# Editing a nanobody against a CBS domain-containing protein

The target was a CBS domain-containing protein from Pseudomonadota: MHRINEIMSRDVVHVAPSDSIRHAAELMARFDVGALPVCRDIRLIGMITDRDIAVRAVSAGKTPDTKVHEVASGPIEWCFDDDQIDDVQTFMADAQLRRMPVVDHDKRLVGMLSIGDLATRTDGPSRDEVANTLESVSQPRRS

The starting binder was a nanobody (VHH): EVQLVESGGGLVQAGGSLRLSCVASGIDISKRTMAWYRQPPGNERDWVATISLWSTFYADSVKGRFTVSRDNAKNTLYLQMNSLEPEDTATYYCWDFYDDIWGQGTLVTVSS

Predicted starting complex, target first:
């Protein structure tokens, strides 16, 4: 049985609640991610997604200078860096989550977990399986 | 309104046991990640134990001696502390990870 800290990405890009959604979107584009953790003093407080920006800012006529805290979704889900991979994988599948922030027991952001990290760890699935997962998650869903 | 109230602290000799309680109101602890911290005299708060929806976690210094649990019917978090050492002397706090809410703390003193 393996722990999350063995497969998580450690170079985690995050934003502050006072950052602009323009800055968040620029980081999403630069790092090719659809979601960023929101932190205050390295402690995880939320998440902001490209869907949050589209649905909660753009659709409401808000400008790119809008603050992250006005748009970010909550409550958030996280896992601990010492969680068991199987437990977290089950939760992510049930919740249809593509990415999950990883914290320590002080709620400090220490990593990021993606579906790709899980897929590589279990059977080394092909790039086609990762692409199919991406297509599946991008289809309309209730959340 | 969310409140956490710790109790069960006191003076105990080394090698002894105590069970701390944290009664919650305004939240359902069965659906929350909860933790115990302690603040030794003159020091910063240190993490002790965490109970999540599916697992429990312990600091190395207490592993095997302390057990975190909850009673959902009483909405109460517990910390069973066995084989207490003088280094365990501290004010113990419970913490709700979701709302970042602390209790008032309960003092545990372990004498030699």
């Amino acid at each position: 049985m393996h722990r999350i800290n063995e497969i998580m990405s450690r170079d985690v890009v995050h934003v502050a609640p006072s950052d602009s959604i323009r800055h968040a979107a620029e980081l999403m584009a630069r790092f090719d991610v659809g979601a960023l953790p929101v932190c205050r003093d390295i402690r995880l407080i939320g998440m902001i997604t490209d869907r949050d920006i589209a649905v909660r800012a753009v659709s409401a006529g808000k400008t790119p200078d809008t603050k992250v805290h006005e748009v970010a979704s909550g409550p958030i889900e996280w896992c601990f860096d010492d969680d068991q991979i199987d437990d977290v994988q089950t939760f992510m599948a049930d919740a249809q989550l593509r990415r999950m922030p990883v914290v320590d027991h002080d709620k400090r952001l220490v990593g990021m977990l993606s579906i790709g990290d899980l897929a590589t760890r279990t059977d080394g699935p092909s790039r086609d399986e990762v692409a199919n997962t991406l297509e599946s998650v991008s289809q309309p869903r209730r959340s | 309104e969310v409140q956490l109230v710790e109790s069960g602290g006191g003076l105990v000799q080394a090698g002894g046991s105590l069970r701390l309680s944290c009664v919650a109101s305004g939240i359902d602890i069965s659906k929350r990640t909860m933790a115990w911290y302690r603040q030794p005299p003159g020091n910063e708060r240190d993490w002790v134990a965490t109970i999540s929806l599916w697992s429990t976690f312990y600091a190395d210094s207490v592993k095997g001696r302390f057990t975190v649990s909850r009673d959902n019917a009483k909405n109460t978090l517990y910390l069973q502390m066995n084989s207490l050492e003088p280094e365990d002397t501290a004010t113990y706090y419970c913490w709700d990870f979701y709302d970042d809410i602390w209790g008032q703390g309960t003092l545990v003193t372990v004498s030699s």

The target site centered on a loop bearing the aromatic W78 and F80 between the acidic E77, D82 and D83. Around it lay helical D87, V88 and F91, strand residue R43, and a loop carrying H105, D106 and K107.

Every structure and binding outcome here came from computation rather than experiment. Residues are numbered sequentially along each chain, not by an antibody scheme.

## Step 1: W54H

Binder W54, in CDR2, rested against target D83, D87 and F91 and hydrogen-bonded to D83. Under W54H, predicted binding was far worse than for the starting design, which was retained. The variant could not be placed reliably, leaving its contacts unknown. Histidine was probably too small and polar to replace the broad indole ring.

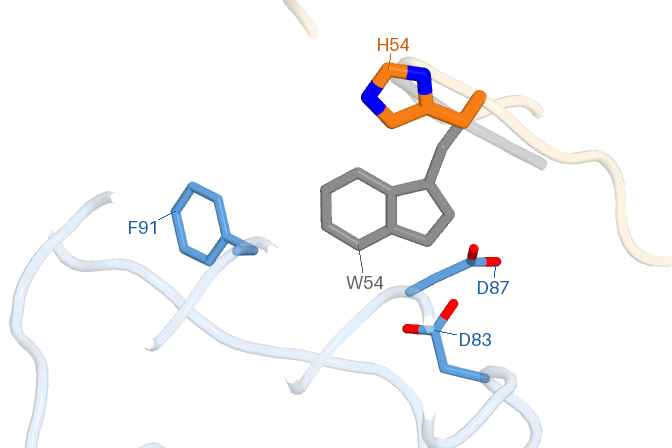
W54H laid onto the earlier pose near target D83, D87 and F91, with the old side chain gray, the new one orange and target residues blue. Dashes in these pictures mark polar contacts in a single prediction; the text follows the consensus of the predictions, so the two can differ.

## Step 2: T50I and Y98I

Binder T50, in CDR2, touched target F80 and hydrogen-bonded to H105, while Y98, in CDR3, met target W78. With both changed to isoleucine, the binder was predicted to bind far more weakly than the starting design. No trustworthy pose emerged. Isoleucine lacks threonine's hydrogen-bonding hydroxyl, a plausible cost, but either edit could have been responsible.

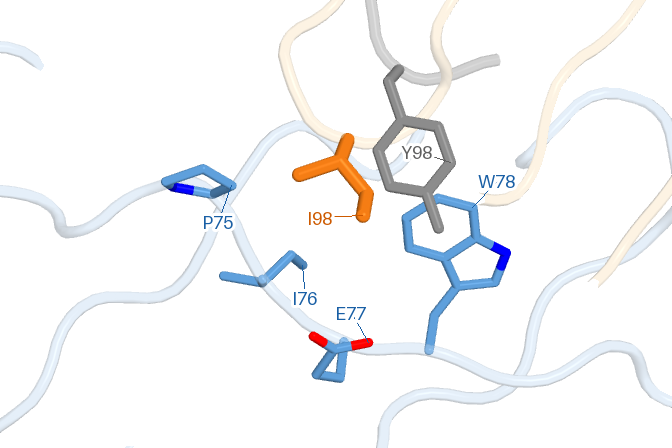
Y98I beside target P75, I76, E77 and W78.

## Step 3: T33Y and F97I

Binder T33, in CDR1, and F97, in CDR3, both touched target W78 and F80. F97 also met H105 and K107, bonding to the latter through its backbone. As a result of T33Y and F97I, predicted affinity increased, and this became the best design so far.

Y33 kept both aromatic contacts and added hydrogen bonds to target E77 and the W78 backbone. I97 held W78 and K107 but gave up F80 and H105, and binder W95 now reached target R43. Tyrosine's longer reach may have helped, although neither edit was tested alone.

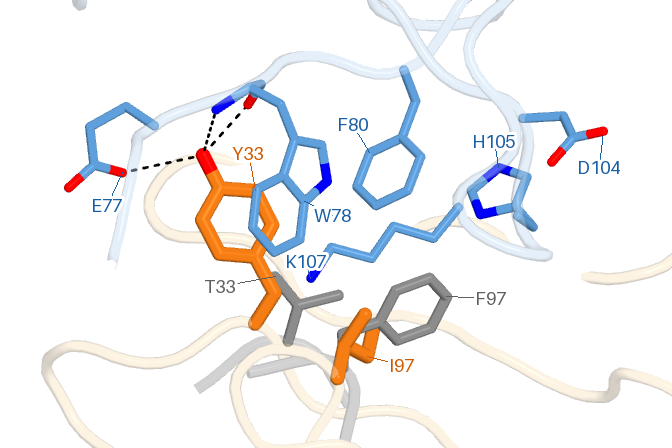
T33Y and F97I among target E77, W78, F80, H105 and K107.

## Step 4: Y33N and Y98L

Binder Y33 spanned target E77, W78 and F80. Y98 now lay against target P75 and W78, hydrogen-bonding to E77 and the I76 backbone. Per the model, binding after Y33N and Y98L moved sharply downward from the best design so far.

N33 touched only F80, and L98 kept P75 and W78 without the hydrogen bonds. Binder L53, W54 and F57 also lost interactions, suggesting that the disturbance spread into CDR2.

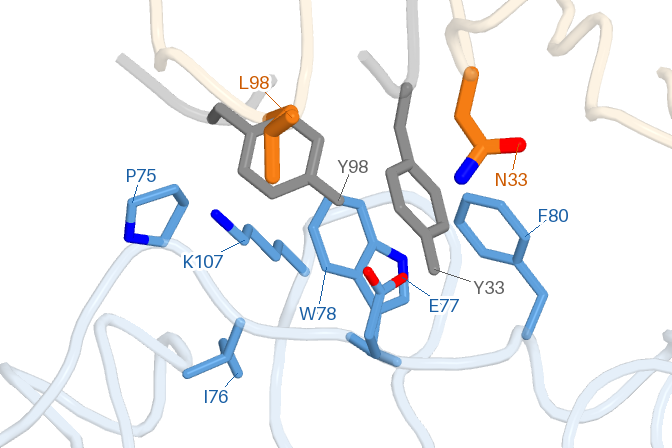
Y33N and Y98L near target P75, I76, E77, W78 and F80.

## Step 5: W54L and Y98N

Binder W54 contacted target C79, D83, D87 and F91, while Y98 lay along target P75 through W78. Under W54L and Y98N, predicted binding was worse, so the step 3 design stood.

L54 touched V88 and F91 but could not hydrogen-bond to D83. N98 touched W78 and bonded to K107 through its backbone, while binder Y33 lost its bond to E77. The lost polar contacts may have mattered, but this step could not separate the edits.

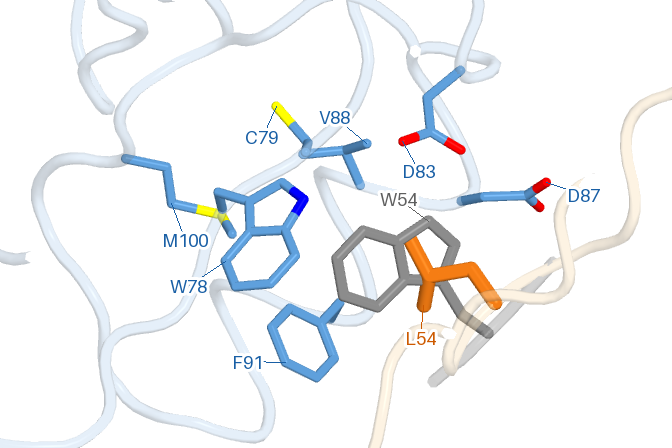
W54L near target C79, D83, D87, V88 and F91.

## Step 6: Y33E and F57Y

Binder Y33 hydrogen-bonded to target E77 and the W78 backbone, and F57, in CDR2, leaned on target F80, D82, D83 and H105. The Y33E and F57Y variant was predicted to bind more weakly than the best design so far.

E33 still touched W78 and F80 but made neither bond. Y57 gained a hydrogen bond to D83 and lost F80, and binder W54 left target C79. Placing a carboxylate near E77 may have contributed.

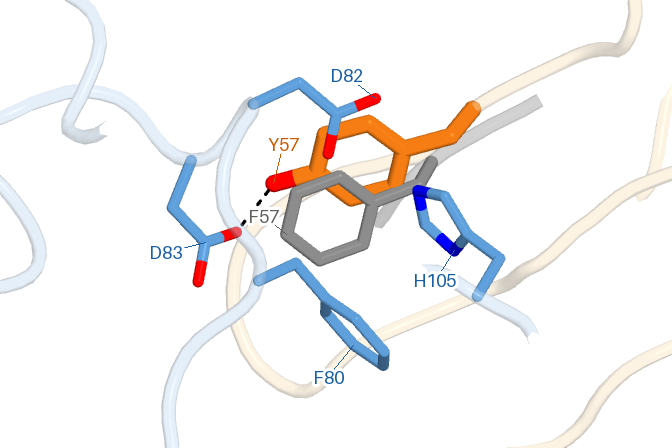
F57Y beside target F80, D82, D83 and H105.

## Step 7: Y98N

Binder Y98, with its contacts to target P75 and W78 and bonds to I76 and E77, was now changed alone. As a result of Y98N, predicted affinity increased, and the edit was carried forward.

N98 touched only W78, so the contacts did not explain the gain. The result did point to W54L as the likely liability in step 5.

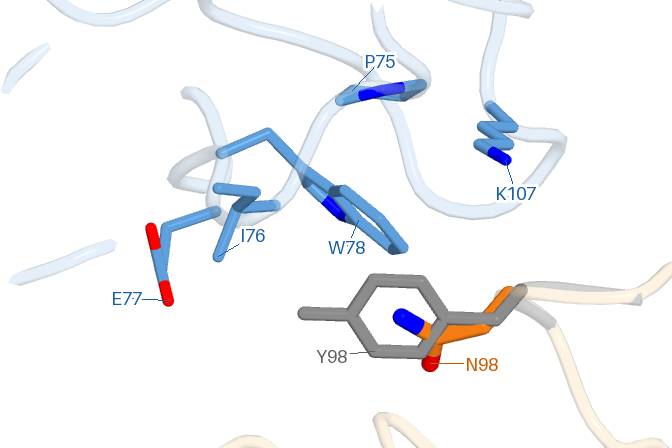
Y98N near target P75, I76, E77, W78 and K107.

## Step 8: W95F

Binder W95, in CDR3, lay against target R43. Per the model, binding after W95F moved downward, and tryptophan stayed.

F95 only grazed R43. Binder Y37 lost its hydrogen bond to target D106, and T50 lost hold of target H105. The larger ring may have both reached the arginine and kept the binder seated against the neighboring loop.

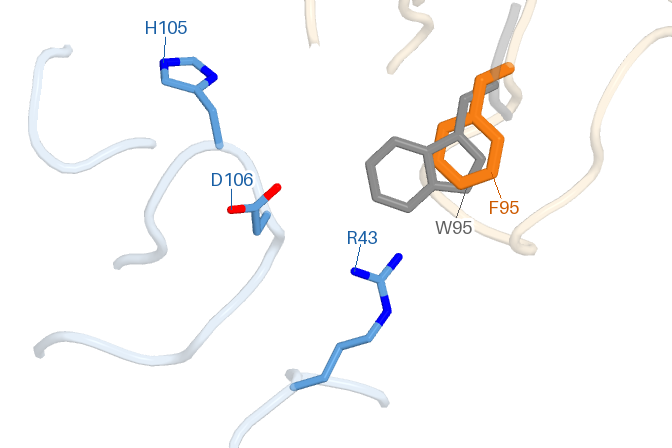
W95F near target R43, H105 and D106.

## Step 9: I97M

Binder I97 touched target W78 and K107, with a backbone hydrogen bond to K107. Under I97M, predicted binding was better, making this the best design so far.

M97 preserved those interactions and regained F80, which the original phenylalanine had touched. Its flexible, unbranched side chain probably reached across the two target rings more easily than isoleucine could.

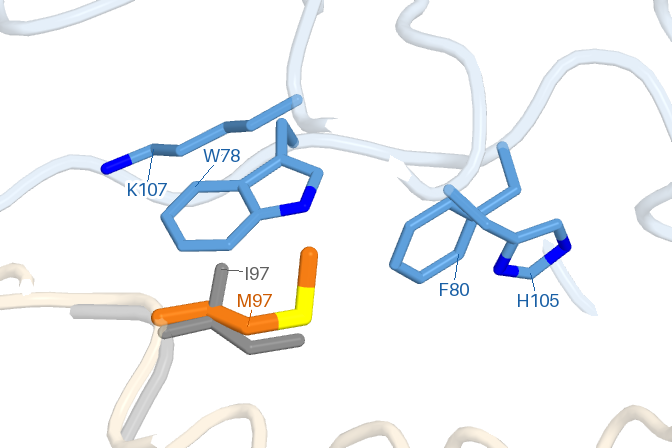
I97M among target W78, F80, H105 and K107.

## Step 10: F57N and W95K

Binder F57 covered target F80, D82, D83 and H105, and W95 now met target R43 and D106. With F57N and W95K, the binder was expected to bind more weakly than the best design so far.

N57 hydrogen-bonded to D82 and D83 and kept H105 but not F80, while K95 found no lasting partner. Binder N98 gained a backbone bond and D100 a salt bridge, both to target K107, but binder Y37, T50 and W54 lost interactions. The new polar links apparently could not compensate for removing two aromatic rings.

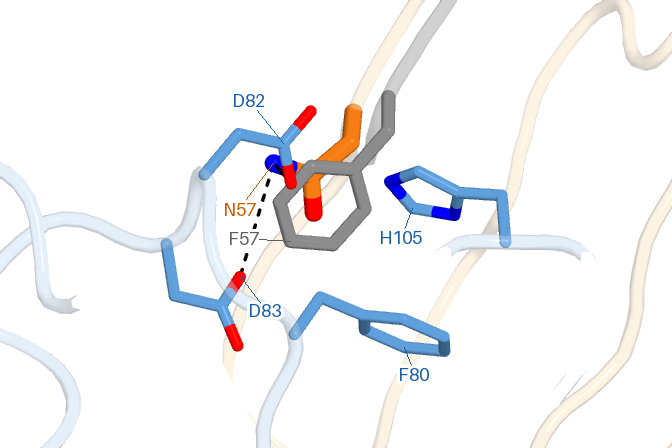
F57N beside target F80, D82, D83 and H105.

## Step 11: Y33S and L53R

Binder Y33 touched target W78 and F80 and bonded to the W78 backbone, while L53, in CDR2, met target F91. As a result of Y33S and L53R, predicted affinity decreased, and neither edit was kept.

S33 retained both ring contacts without the bond. R53 kept F91 and formed a salt bridge with target E77, perhaps too little to offset the missing tyrosine.

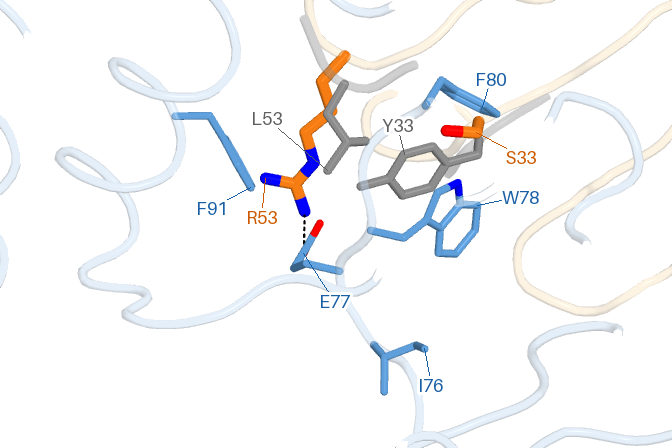
Y33S and L53R near target E77, W78, F80 and F91.

## Step 12: F57Y

Binder F57, lying against target F80, D82, D83 and H105, was edited alone this time. Per the model, binding after F57Y fell far below that of the best design so far.

Y57 kept those contacts and added a hydrogen bond to D83, yet binder W54 lost target V88 and M97 no longer lay against target K107. Accommodating the hydroxyl may have shifted the binder, or cost more in displaced water than the bond repaid.

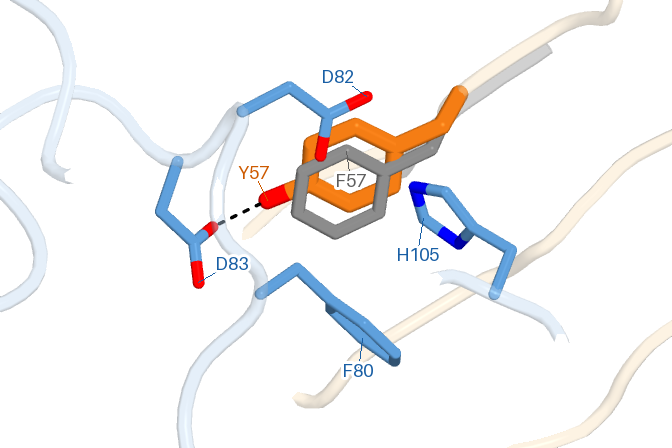
F57Y with target F80, D82, D83 and H105.

## Step 13: T50Y

Binder T50 sat against target F80 and H105, hydrogen-bonding to the histidine. Under T50Y, predicted binding was far worse, and threonine stayed.

Y50 touched both residues but bonded to D82 instead. Binder F57 lost F80 and H105, and M97 lost its packing against K107. The bulky ring probably crowded a space suited to a small side chain.

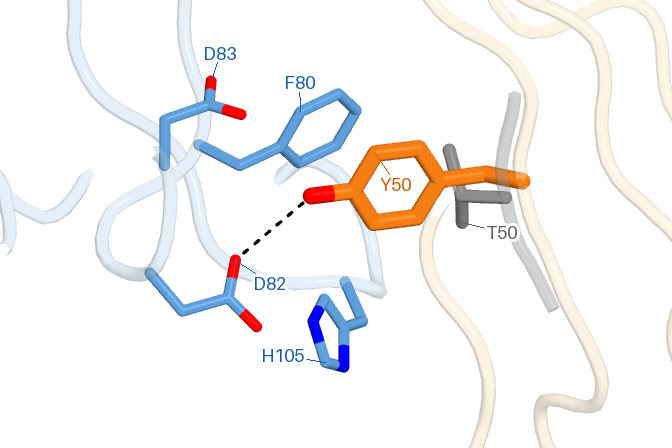
T50Y near target F80, D82, D83 and H105.

## Step 14: W54F and F57Y

Binder W54 touched target C79, V88 and F91 and bonded to D83, while F57 covered target F80, D82, D83 and H105. The W54F and F57Y variant was predicted to bind far more weakly than the best design so far.

F54 met D83, D87 and F91 without a hydrogen bond. Y57 bonded to D83 but lost F80, and binder M97 again lost packing against K107. Because F57Y alone had been very costly, the share due to W54F was unclear.

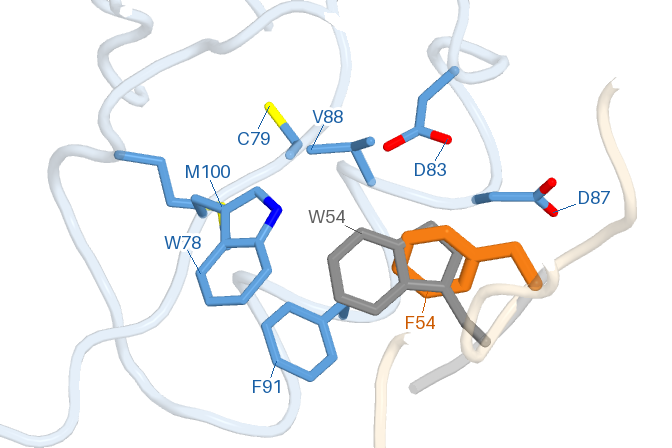
W54F near target C79, D83, D87, V88 and F91.

## Step 15: Y33F and W95F

Binder Y33 bonded to the target W78 backbone, and W95 rested on target R43 and D106. As a result of Y33F and W95F, predicted affinity decreased, and both edits were dropped.

F33 touched W78 and F80 without the bond, and F95 scarcely reached R43. Binder D100 gained a salt bridge to target K107, but Y37 lost its bond to D106 and W54 lost V88. W95F had been unfavorable alone, so the value of the Y33 hydroxyl remained unresolved.

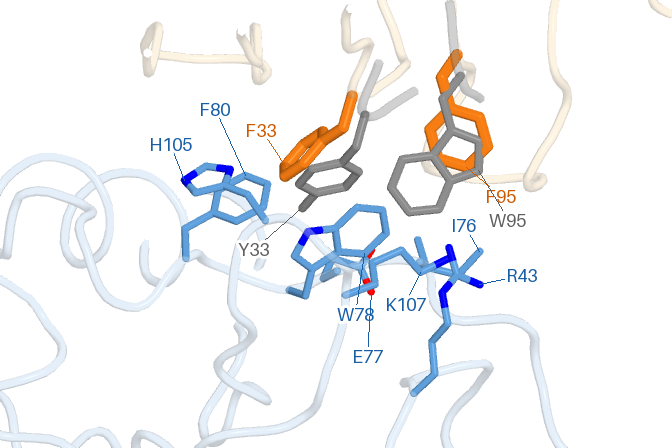
Y33F and W95F near target R43, W78, F80 and K107.

## The resulting design and what the target favored

The best design overall came from step 9. It carried T33Y, F97M and Y98N and was predicted to bind far better than the start, with a confidently modelled interface.

Its sequence was: EVQLVESGGGLVQAGGSLRLSCVASGIDISKRYMAWYRQPPGNERDWVATISLWSTFYADSVKGRFTVSRDNAKNTLYLQMNSLEPEDTATYYCWDMNDDIWGQGTLVTVSS

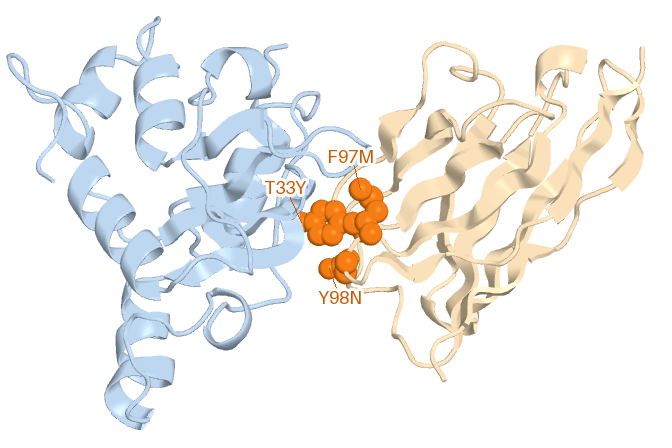
The final complex, with the target pale blue, the binder pale orange and side chains that differ from the start as orange spheres.

The predictions favored covering target W78 and F80 with tyrosine at binder position 33 and a flexible, hydrophobic methionine at 97. Asparagine was preferred to tyrosine at 98, for reasons the contacts left open. Tryptophan suited position 54, where it spanned the helical V88 and F91 and bonded to D83, and position 95, where it reached R43 and D106. Around target H105, the predictions favored a small hydrogen-bonding threonine at 50 and an unsubstituted phenylalanine at 57, alongside the unedited framework residues Y37 and W47.

They argued against shrinking either tryptophan at 54 or 95, adding bulk at 50, or making 57 more polar. An added hydrogen bond or salt bridge did not improve predicted binding when established contacts were lost elsewhere in the interface.